A surface built largely from loops, and rich in glycine, serine and glutamine, poses an awkward chemical problem. Its exposed backbone and polar side chains are already well served by water, so a binder has to replace those hydrogen bonds while finding what little nonpolar surface there is to cover. The site here belongs to a restriction endonuclease from Lactobacillaceae, and the binder is a 72-residue minibinder. All structures and outcomes are computed, and none has been tested by experiment.

Target sequence: MIKQLTIGATYSNAEVAEAFGVSTQGGMRKSNANNCLVLISKESANLYPDKWDGEVLNYSGMGQQGDQRLDYSQNRALAQSRDTDLTVYLMINKEPNRYVNYGEVELVQDPYMMFDGHRNVAIFPIQPLVKKAKD

Starting binder: DEEGEDDNARAERLAKKASKEIKKLFKAEGATTAEERLAVIERYMRERGEEYELFDAETFYENNEEEFKGVQ

This is the structural model for those sequences.
Amino acid sequence: MIKQLTIGATYSNAEVAEAFGVSTQGGMRKSNANNCLVLISKESANLYPDKWDGEVLNYSGMGQQGDQRLDYSQNRALAQSRDTDLTVYLMINKEPNRYVNYGEVELVQDPYMMFDGHRNVAIFPIQPLVKKAKD
Amino acid sequence: DEEGEDDNARAERLAKKASKEIKKLFKAEGATTAEERLAVIERYMRERGEEYELFDAETFYENNEEEFKGVQ
């Protein structure tokens, strides 16, 4: 059972985990029981690797070593999300233990692989279903 | 099903295992600052590759910060 969180509000990592029934670890957190995937996008001083293009966030997939794969683990779940009943949520991690709820998102373009200078990374263009009223 | 253990349950089990081992590394290497400790965590997870692929060092540090304050 997913607890409703307020779009634009800030929550702790523990609150996110409790609300969605997901772990407190990693950037792509899946709950089979709730049939949901929670995406964490870190906002850092060096600009997070995920980049907004207007209202679309180009979300980087999972995998720290070698080329990432669209057919692996949570990357596969997100890549197939338009063809399944999976519900996808986005949290922006502004600071340690501070996660801003952007609500439900959807994949708005086909995911693709991009060479980043060292390896191929998976890019998932996602867009919040409910647009933020303020920047 | 495919992995025999729920991803959430596996992540929590691996986090507990890592926390215990990483605290020993902090003491052994004299890592006391956030920067030093993040480096130890990152190395721990990188050396174990696929097992900790879903983890990131900053989130792990954040989740265990209170516990880590009790180490040296």

In the starting model, the binder's first helix lies along the target stretch from Gly21 to Gln25. The loop leading into its third helix meets target Gln25, Met62, Gln64 and Tyr72, and the third helix itself reaches target Asn13, Thr24, Lys42 and Pro96. Each variant is made from the best design so far, called the parent, and compared with it.

The D7S edit is predicted to leave affinity for the target about where it was. In the first helix, binder Asp7 hydrogen-bonds to target Gln74, while the shorter serine bonds to the backbone of target Lys30. Binder Asn8 gives up its own bond to that backbone and its contact with target Ser23, and binder Ala11 leaves target Gln25. The exchanges seem to cancel, and the parent stays.

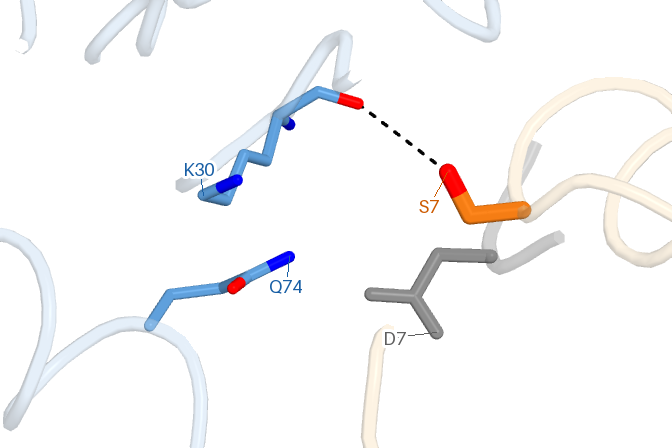
D7S with target Lys30 and Gln74; in close-ups the old side chain is gray, the new one orange and the target's residues blue. Throughout, dashed lines are the polar contacts of just the one model drawn; the text counts only contacts that most of the models share.

Relative to the parent, D56A makes a far poorer predicted binder, with no reliable placement on the target. Binder Asp56 only grazes target Gly26, Lys42 and Gln64, so direct contacts explain little. It does sit immediately before the third helix, where a side-chain oxygen can cap exposed backbone NH groups. Alanine cannot do this, which may be the cost. Asp56 stays.

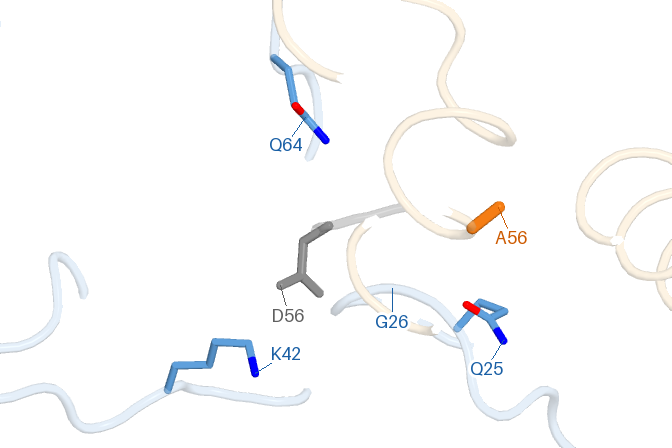
D56A laid onto the parent's pose, with target Gln25, Gly26, Lys42 and Gln64.

With A57P, the binder's modelled hold on the target tightens. Binder Ala57, at the start of the third helix, has no lasting target contact, whereas the proline ring rests against target Gln64. Proline is well suited to a helix's first turn and may also stiffen this junction. The gain comes even though binder Asp7 loses its bond to target Gln74 and binder Ala11 its contact with target Gln25. This variant becomes the parent.

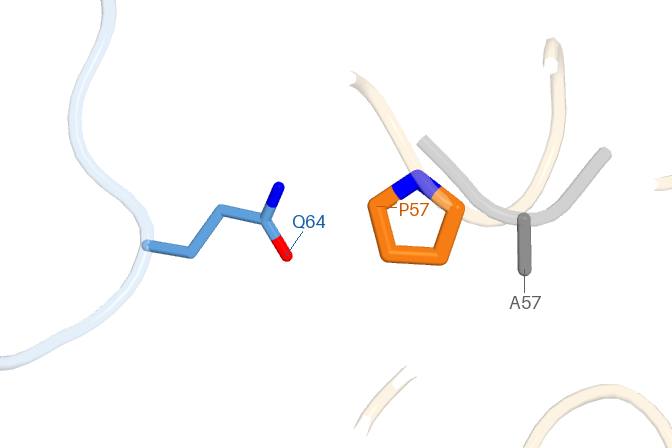
A57P beside target Gln64.

E58D weakens predicted binding. Binder Glu58, in the third helix, lies against target Lys42, but aspartate hardly reaches it. The charge is the same and the side chain is one methylene shorter, so reach is the likely issue, perhaps along with aspartate's lower helix propensity. Glu58 is retained.

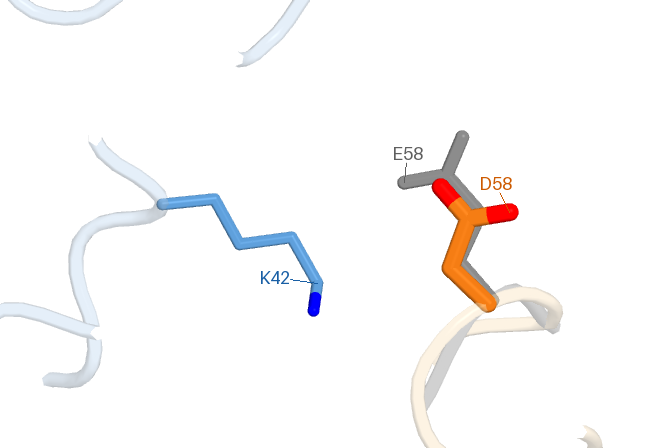
E58D beside target Lys42.

Computed binding after E2L is better than that of the parent. Position 2 lies in the loop at the binder's N-terminus, and neither glutamate nor leucine makes steady contact with the target. The edit removes a negative charge from a very acidic segment, but the contacts do not account for the improvement. E2L is carried forward.

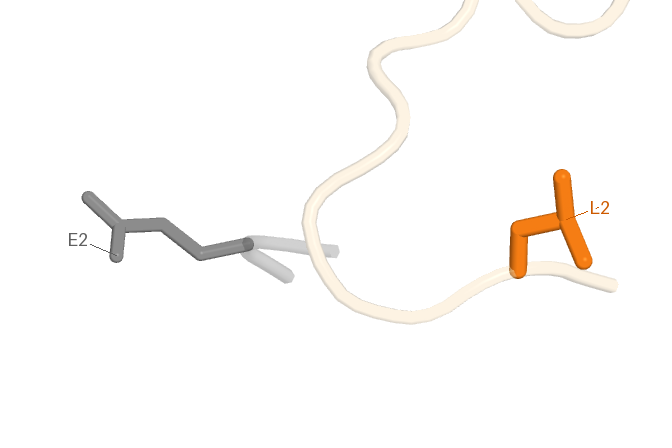
E2L, with the earlier binder laid onto the new pose and no target residue near enough to draw.

All told, the S19A variant is expected to bind no differently. Neither serine nor alanine at this first-helix position engages the target. One turn away, binder Ala15 gains contact with target Gln25, without evident benefit. The parent is unchanged.

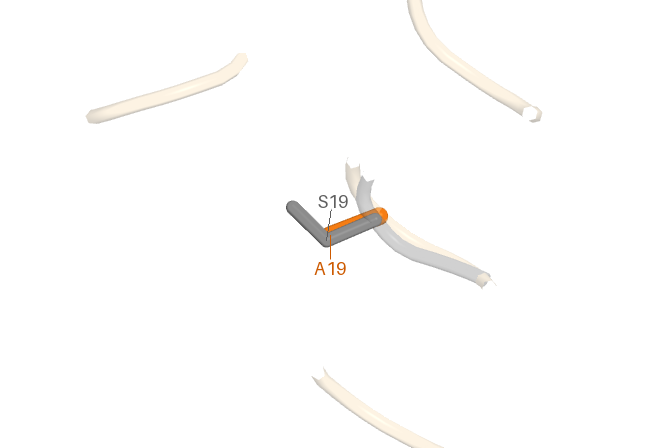
S19A, with no target residue near enough to draw.

The D56Y edit severely compromises predicted affinity, leaving the binder without a dependable pose. In the parent, binder Asp56 now sits against target Gly26. A close approach to glycine backbone probably leaves little room for an aromatic ring, and tyrosine, like alanine, lacks an oxygen near enough to its own backbone to cap the helix. The edit is dropped.

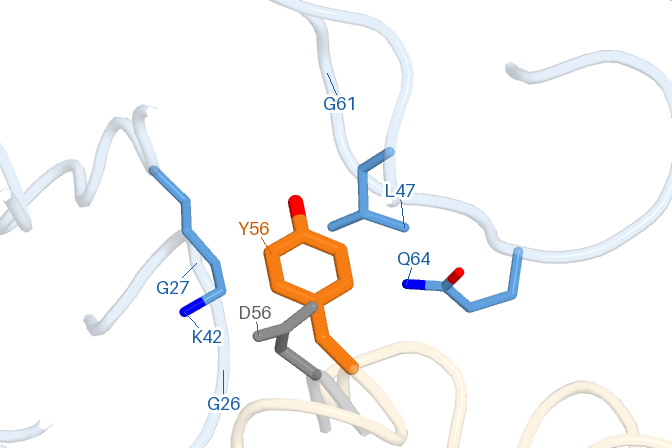
D56Y with target Gly26, Gly27, Lys42, Leu47, Gly61 and Gln64.

Together, E53S and E62D make a much poorer binder in the model. In the loop, binder Glu53 both hydrogen-bonds to target Tyr72 and lies against it; serine keeps only the bond, while binder Glu50 moves into contact with the tyrosine. In the third helix, Asp62 preserves Glu62's salt bridge to target Lys42 and its contact with target Pro96. So much survives that the contacts explain the large drop poorly, and neither shortening can be blamed alone. Both are discarded.

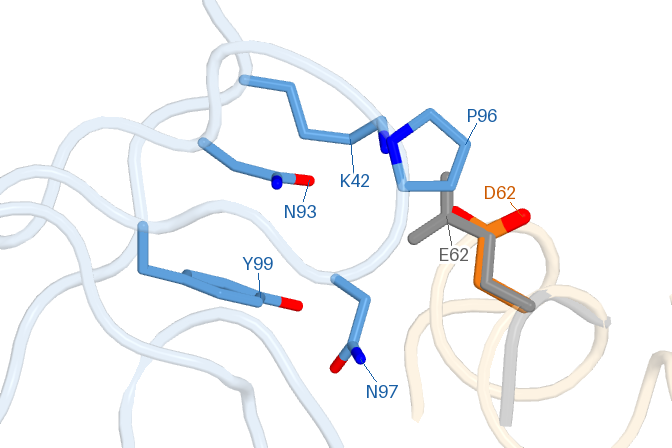
E62D with target Lys42, Asn93, Pro96, Asn97 and Tyr99.

With A11H and T59E both present, the predicted hold loosens drastically and no convincing complex emerges. Binder Ala11, in the first helix, brushes target Ser23 and Gln25. Binder Thr59, in the third, is loosely surrounded by target Asn13, Thr24, Gln25, Gly26, Arg29, Lys42 and Tyr99. Either larger residue could crowd the interface, and the glutamate may be partly stripped of water despite the nearby positive charges. The two effects cannot be separated, and the parent stays.

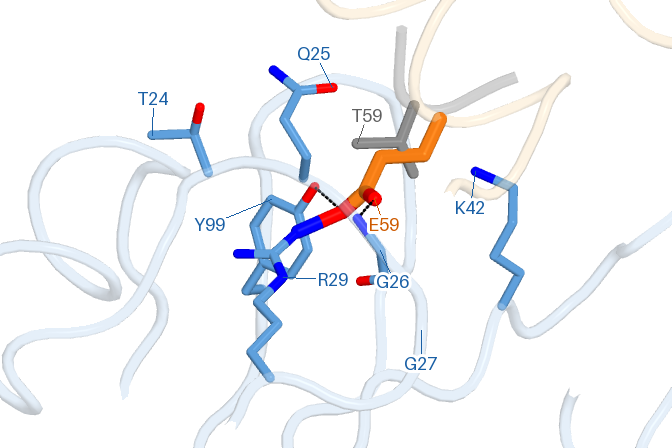
T59E with target Thr24, Gln25, Gly26, Gly27, Arg29, Lys42 and Tyr99.

F60Q greatly weakens modelled binding, and the binder finds no settled position. Binder Phe60, in the third helix, only skims target Gln25, too little contact to explain such a loss. The ring may instead support the binder's own packing behind the interface, a job a flexible polar amide would do badly. Phe60 is kept.

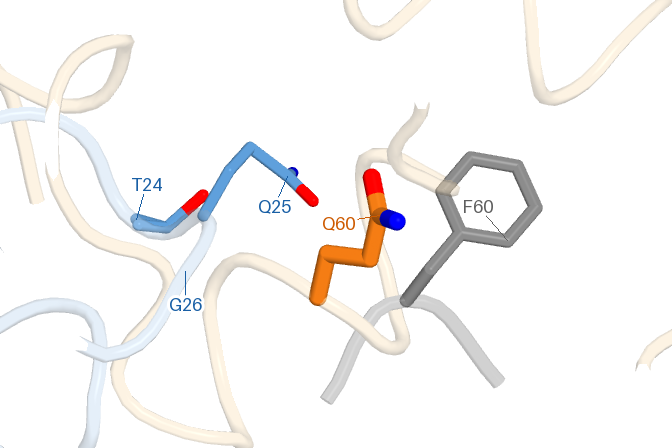
F60Q laid onto the parent's pose, with target Thr24, Gln25 and Gly26.

Predicted binding after F55M and E62G is far worse than that of the parent, with no trustworthy pose. In the loop, binder Phe55 lays its ring against target Gln25 and hydrogen-bonds through its backbone to target Gln64. Methionine replaces that flat face with a flexible chain. Glycine at 62 removes the side chain that meets target Lys42 and Pro96, and may destabilize the third helix. Either edit could be responsible, and neither is kept.

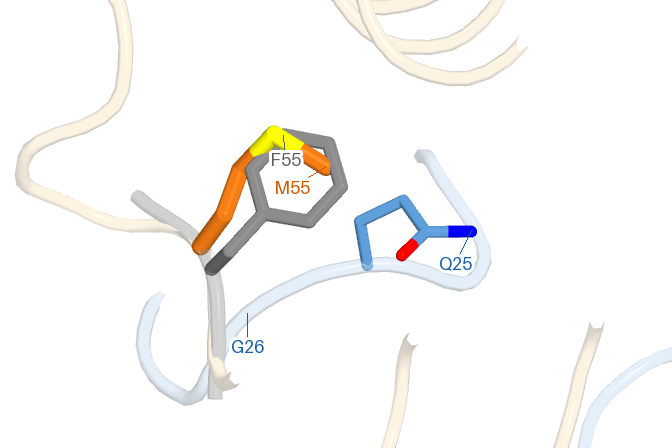
F55M with target Gln25 and Gly26.

Overall, the F55Y variant is computed to bind much more weakly. Tyrosine keeps the contact with target Gln25 and the backbone bond to target Gln64, but its neighbors slip: binder Glu53 no longer lies against target Tyr72, Leu54 leaves target Gln74, and Asp56 leaves target Gly26. Binder Glu12 gains a bond to the backbone of target Thr24, and binder Ala15 meets target Gln25, without making up the loss. Accommodating the added hydroxyl seems to shift the loop. Phe55 stays.

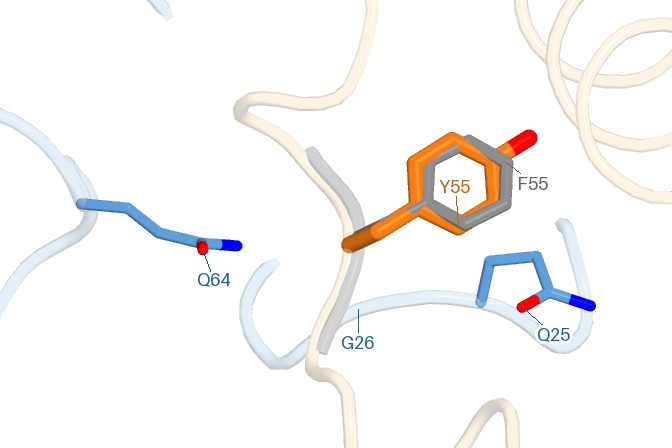
F55Y with target Gln25, Gly26 and Gln64.

The F55W edit sharply reduces predicted affinity, and the complex no longer takes a reliable shape. Tryptophan offers target Gln25 an aromatic face too, but a larger one bearing a polar NH. Taken with the tyrosine result, this suggests a space fitted closely to phenylalanine, where aromatic character alone is insufficient. The parent is retained.

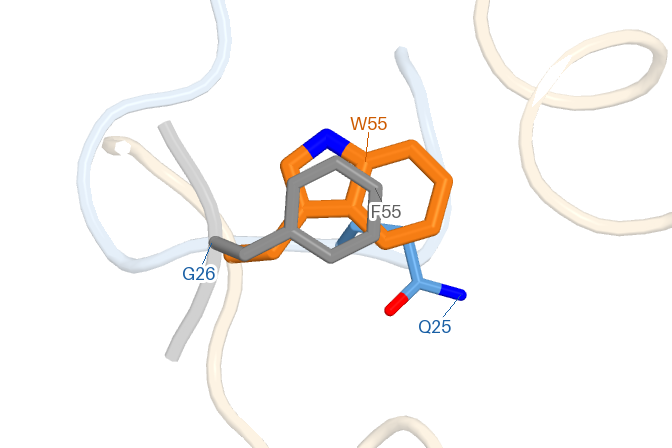
F55W with target Gln25 and Gly26.

Relative to the parent, E50K with D56S makes a better predicted binder. Loop position 50 only brushes target Tyr72, as glutamate or as lysine, and Ser56 sits against target Gly26 just as aspartate did. Serine is small and can cap a helix, a combination that alanine and tyrosine lack, which may be why it is tolerated. The pair also makes an acidic binder less negative. The contacts do not reveal which edit helps, and both pass into the new parent.

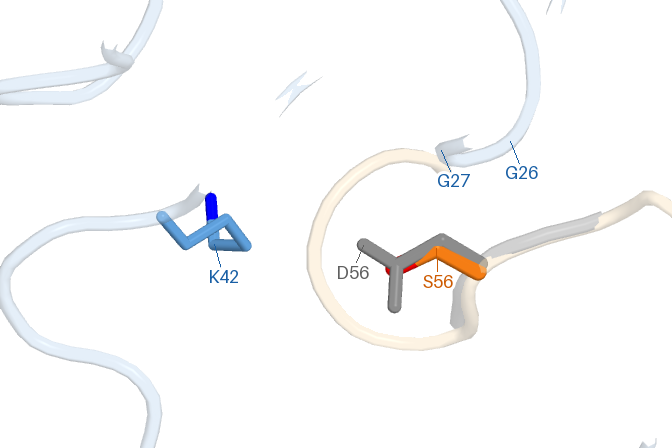
D56S with target Gly26, Gly27 and Lys42.

With L54A, the expected hold on the target loosens. Binder Leu54 extends from the loop to lie against target Met62 and Gln74, while alanine makes only glancing contact with Met62 and the stretch from Gln25 to Gly27. Methionine offers some of the scarce nonpolar surface here, and a methyl group is probably too short to cover it. Leu54 is kept.

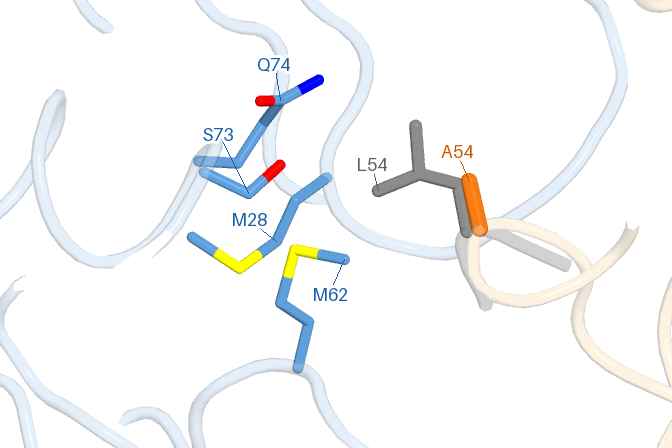
L54A with target Met28, Met62, Ser73 and Gln74.

D7E strengthens predicted binding. In this parent, binder Asp7 scarcely reaches target Asn32. Glutamate lies along target Ser31 and Asn32 and hydrogen-bonds to both the backbone and the side chain of Asn32. The extra methylene appears to bring the carboxylate within range of partners that neither aspartate nor, earlier, serine bonded to. This variant becomes the parent.

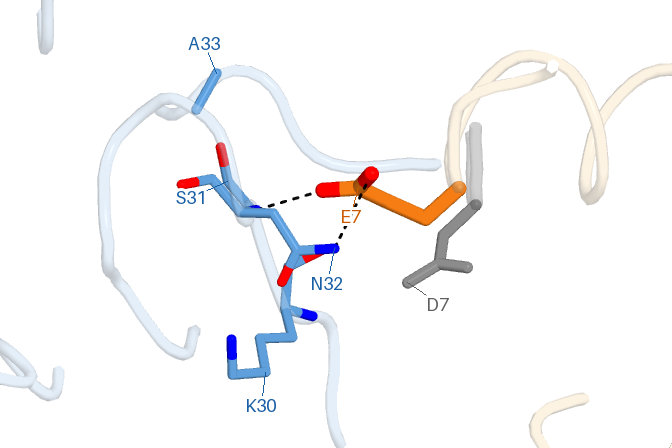
D7E with target Lys30, Ser31, Asn32 and Ala33.

Modelled binding after P57H is far worse than that of the parent, and no credible arrangement is found. Binder Pro57 holds a compact ring against target Gln64. Histidine is bulkier and more polar, and it releases the backbone restraint. Since the earlier design with alanine here still docked, lost rigidity is unlikely to be the whole cause, and crowding may contribute. Pro57 stays.

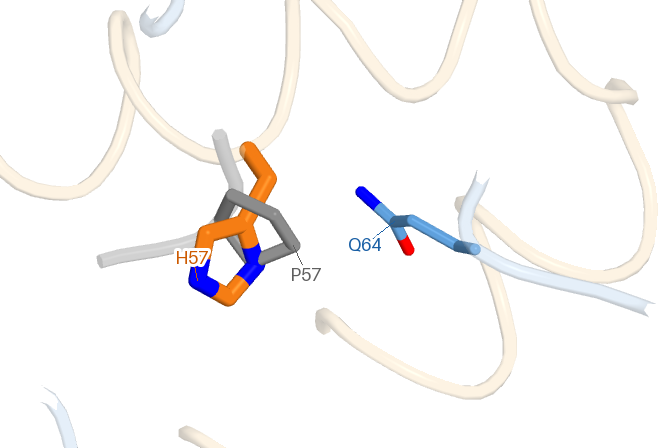
P57H laid onto the parent's pose, with target Gln64.

On balance, the F60L variant is predicted to bind far more weakly, lacking any well-defined pose. Binder Phe60 again has only a light touch on target Gln25. Leucine preserves hydrophobicity yet fares badly, as glutamine did, so the ring's size and flat shape probably matter, perhaps in supporting the binder's fold. The edit is dropped.

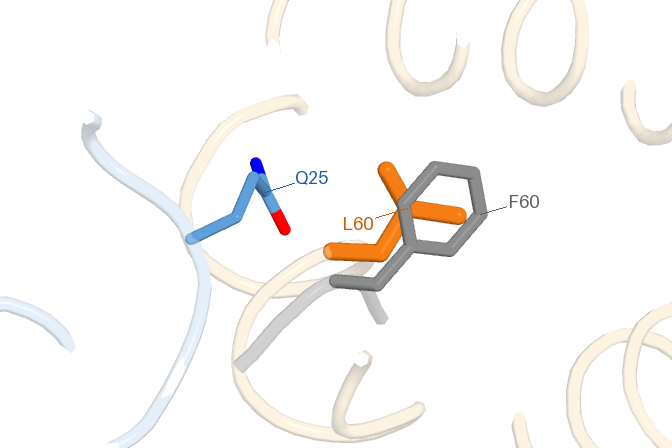
F60L beside target Gln25.

The A15Q edit lowers predicted affinity. Binder Ala15, in the first helix, is only just in contact with target Gln25. Glutamine forms a hydrogen bond to it, but binder Ser56 loses contact with neighboring target Gly26. The longer side chain may nudge the partners apart, and a bond between amides that water could already satisfy may offer little in return. Ala15 is retained.

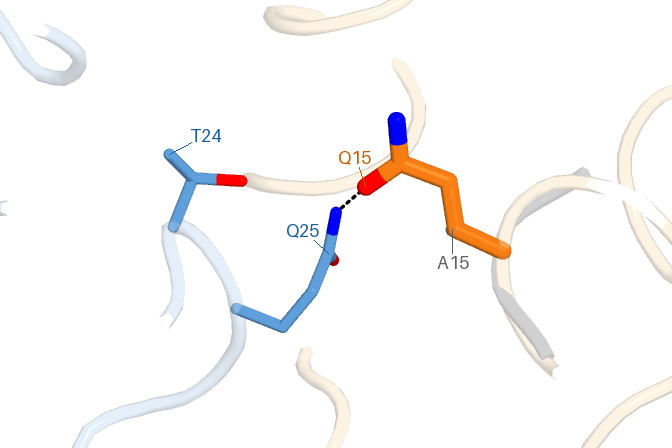
A15Q with target Thr24 and Gln25.

The best design overall is the D7E variant, which also carries E2L, E50K, D56S and A57P. It is predicted to bind far better than the starting design, and its interface is modelled with confidence.

Final binder: DLEGEDENARAERLAKKASKEIKKLFKAEGATTAEERLAVIERYMRERGKEYELFSPETFYENNEEEFKGVQ

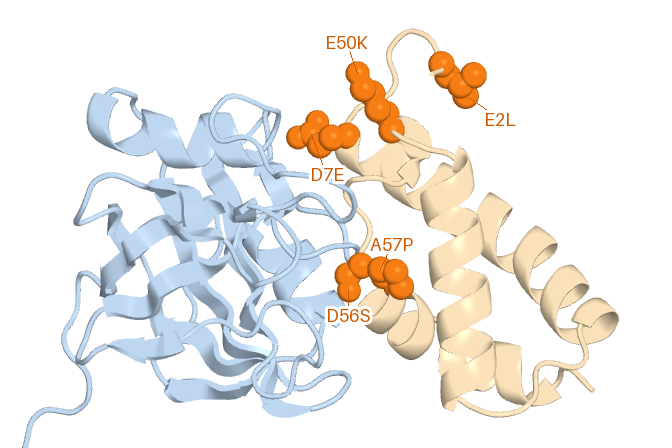
The final complex, with the target pale blue, the binder pale orange and side chains that differ from the start shown as orange spheres.

The predictions favor a closely fitted loop and helix start, spanning binder positions 53 to 58. This means leucine at 54 to cover target Met62 and Gln74, phenylalanine at 55 against target Gln25, a small residue capable of helix capping at 56 beside target Gly26, and proline at 57 against target Gln64. Phenylalanine is also favored at 60, despite its slight contact with the target.

Around this center, the predictions favor polar side chains with enough reach: glutamate at binder position 7 for target Ser31 and Asn32, and at 58 for target Lys42. Binder Glu53 meets target Met62 and Tyr72, and binder Glu62 meets target Lys42 and Pro96, though both were edited only in pairs. Binder Asn8 bonds to the backbone of target Gly21 and Ser23, Asn63 bonds to target Asn13 and the Thr24 backbone, and Arg46 lies against target Gln65; these three went untested.

The models argue against added bulk at binder positions 15, 55, 56 and 57, and, less certainly, at 11 and 59. They also disfavor shortening the side chains at 54 and 58, placing alanine at 56, or giving up the ring at 60. On this polar surface, a new hydrogen bond appears worthwhile only when it leaves the surrounding fit intact.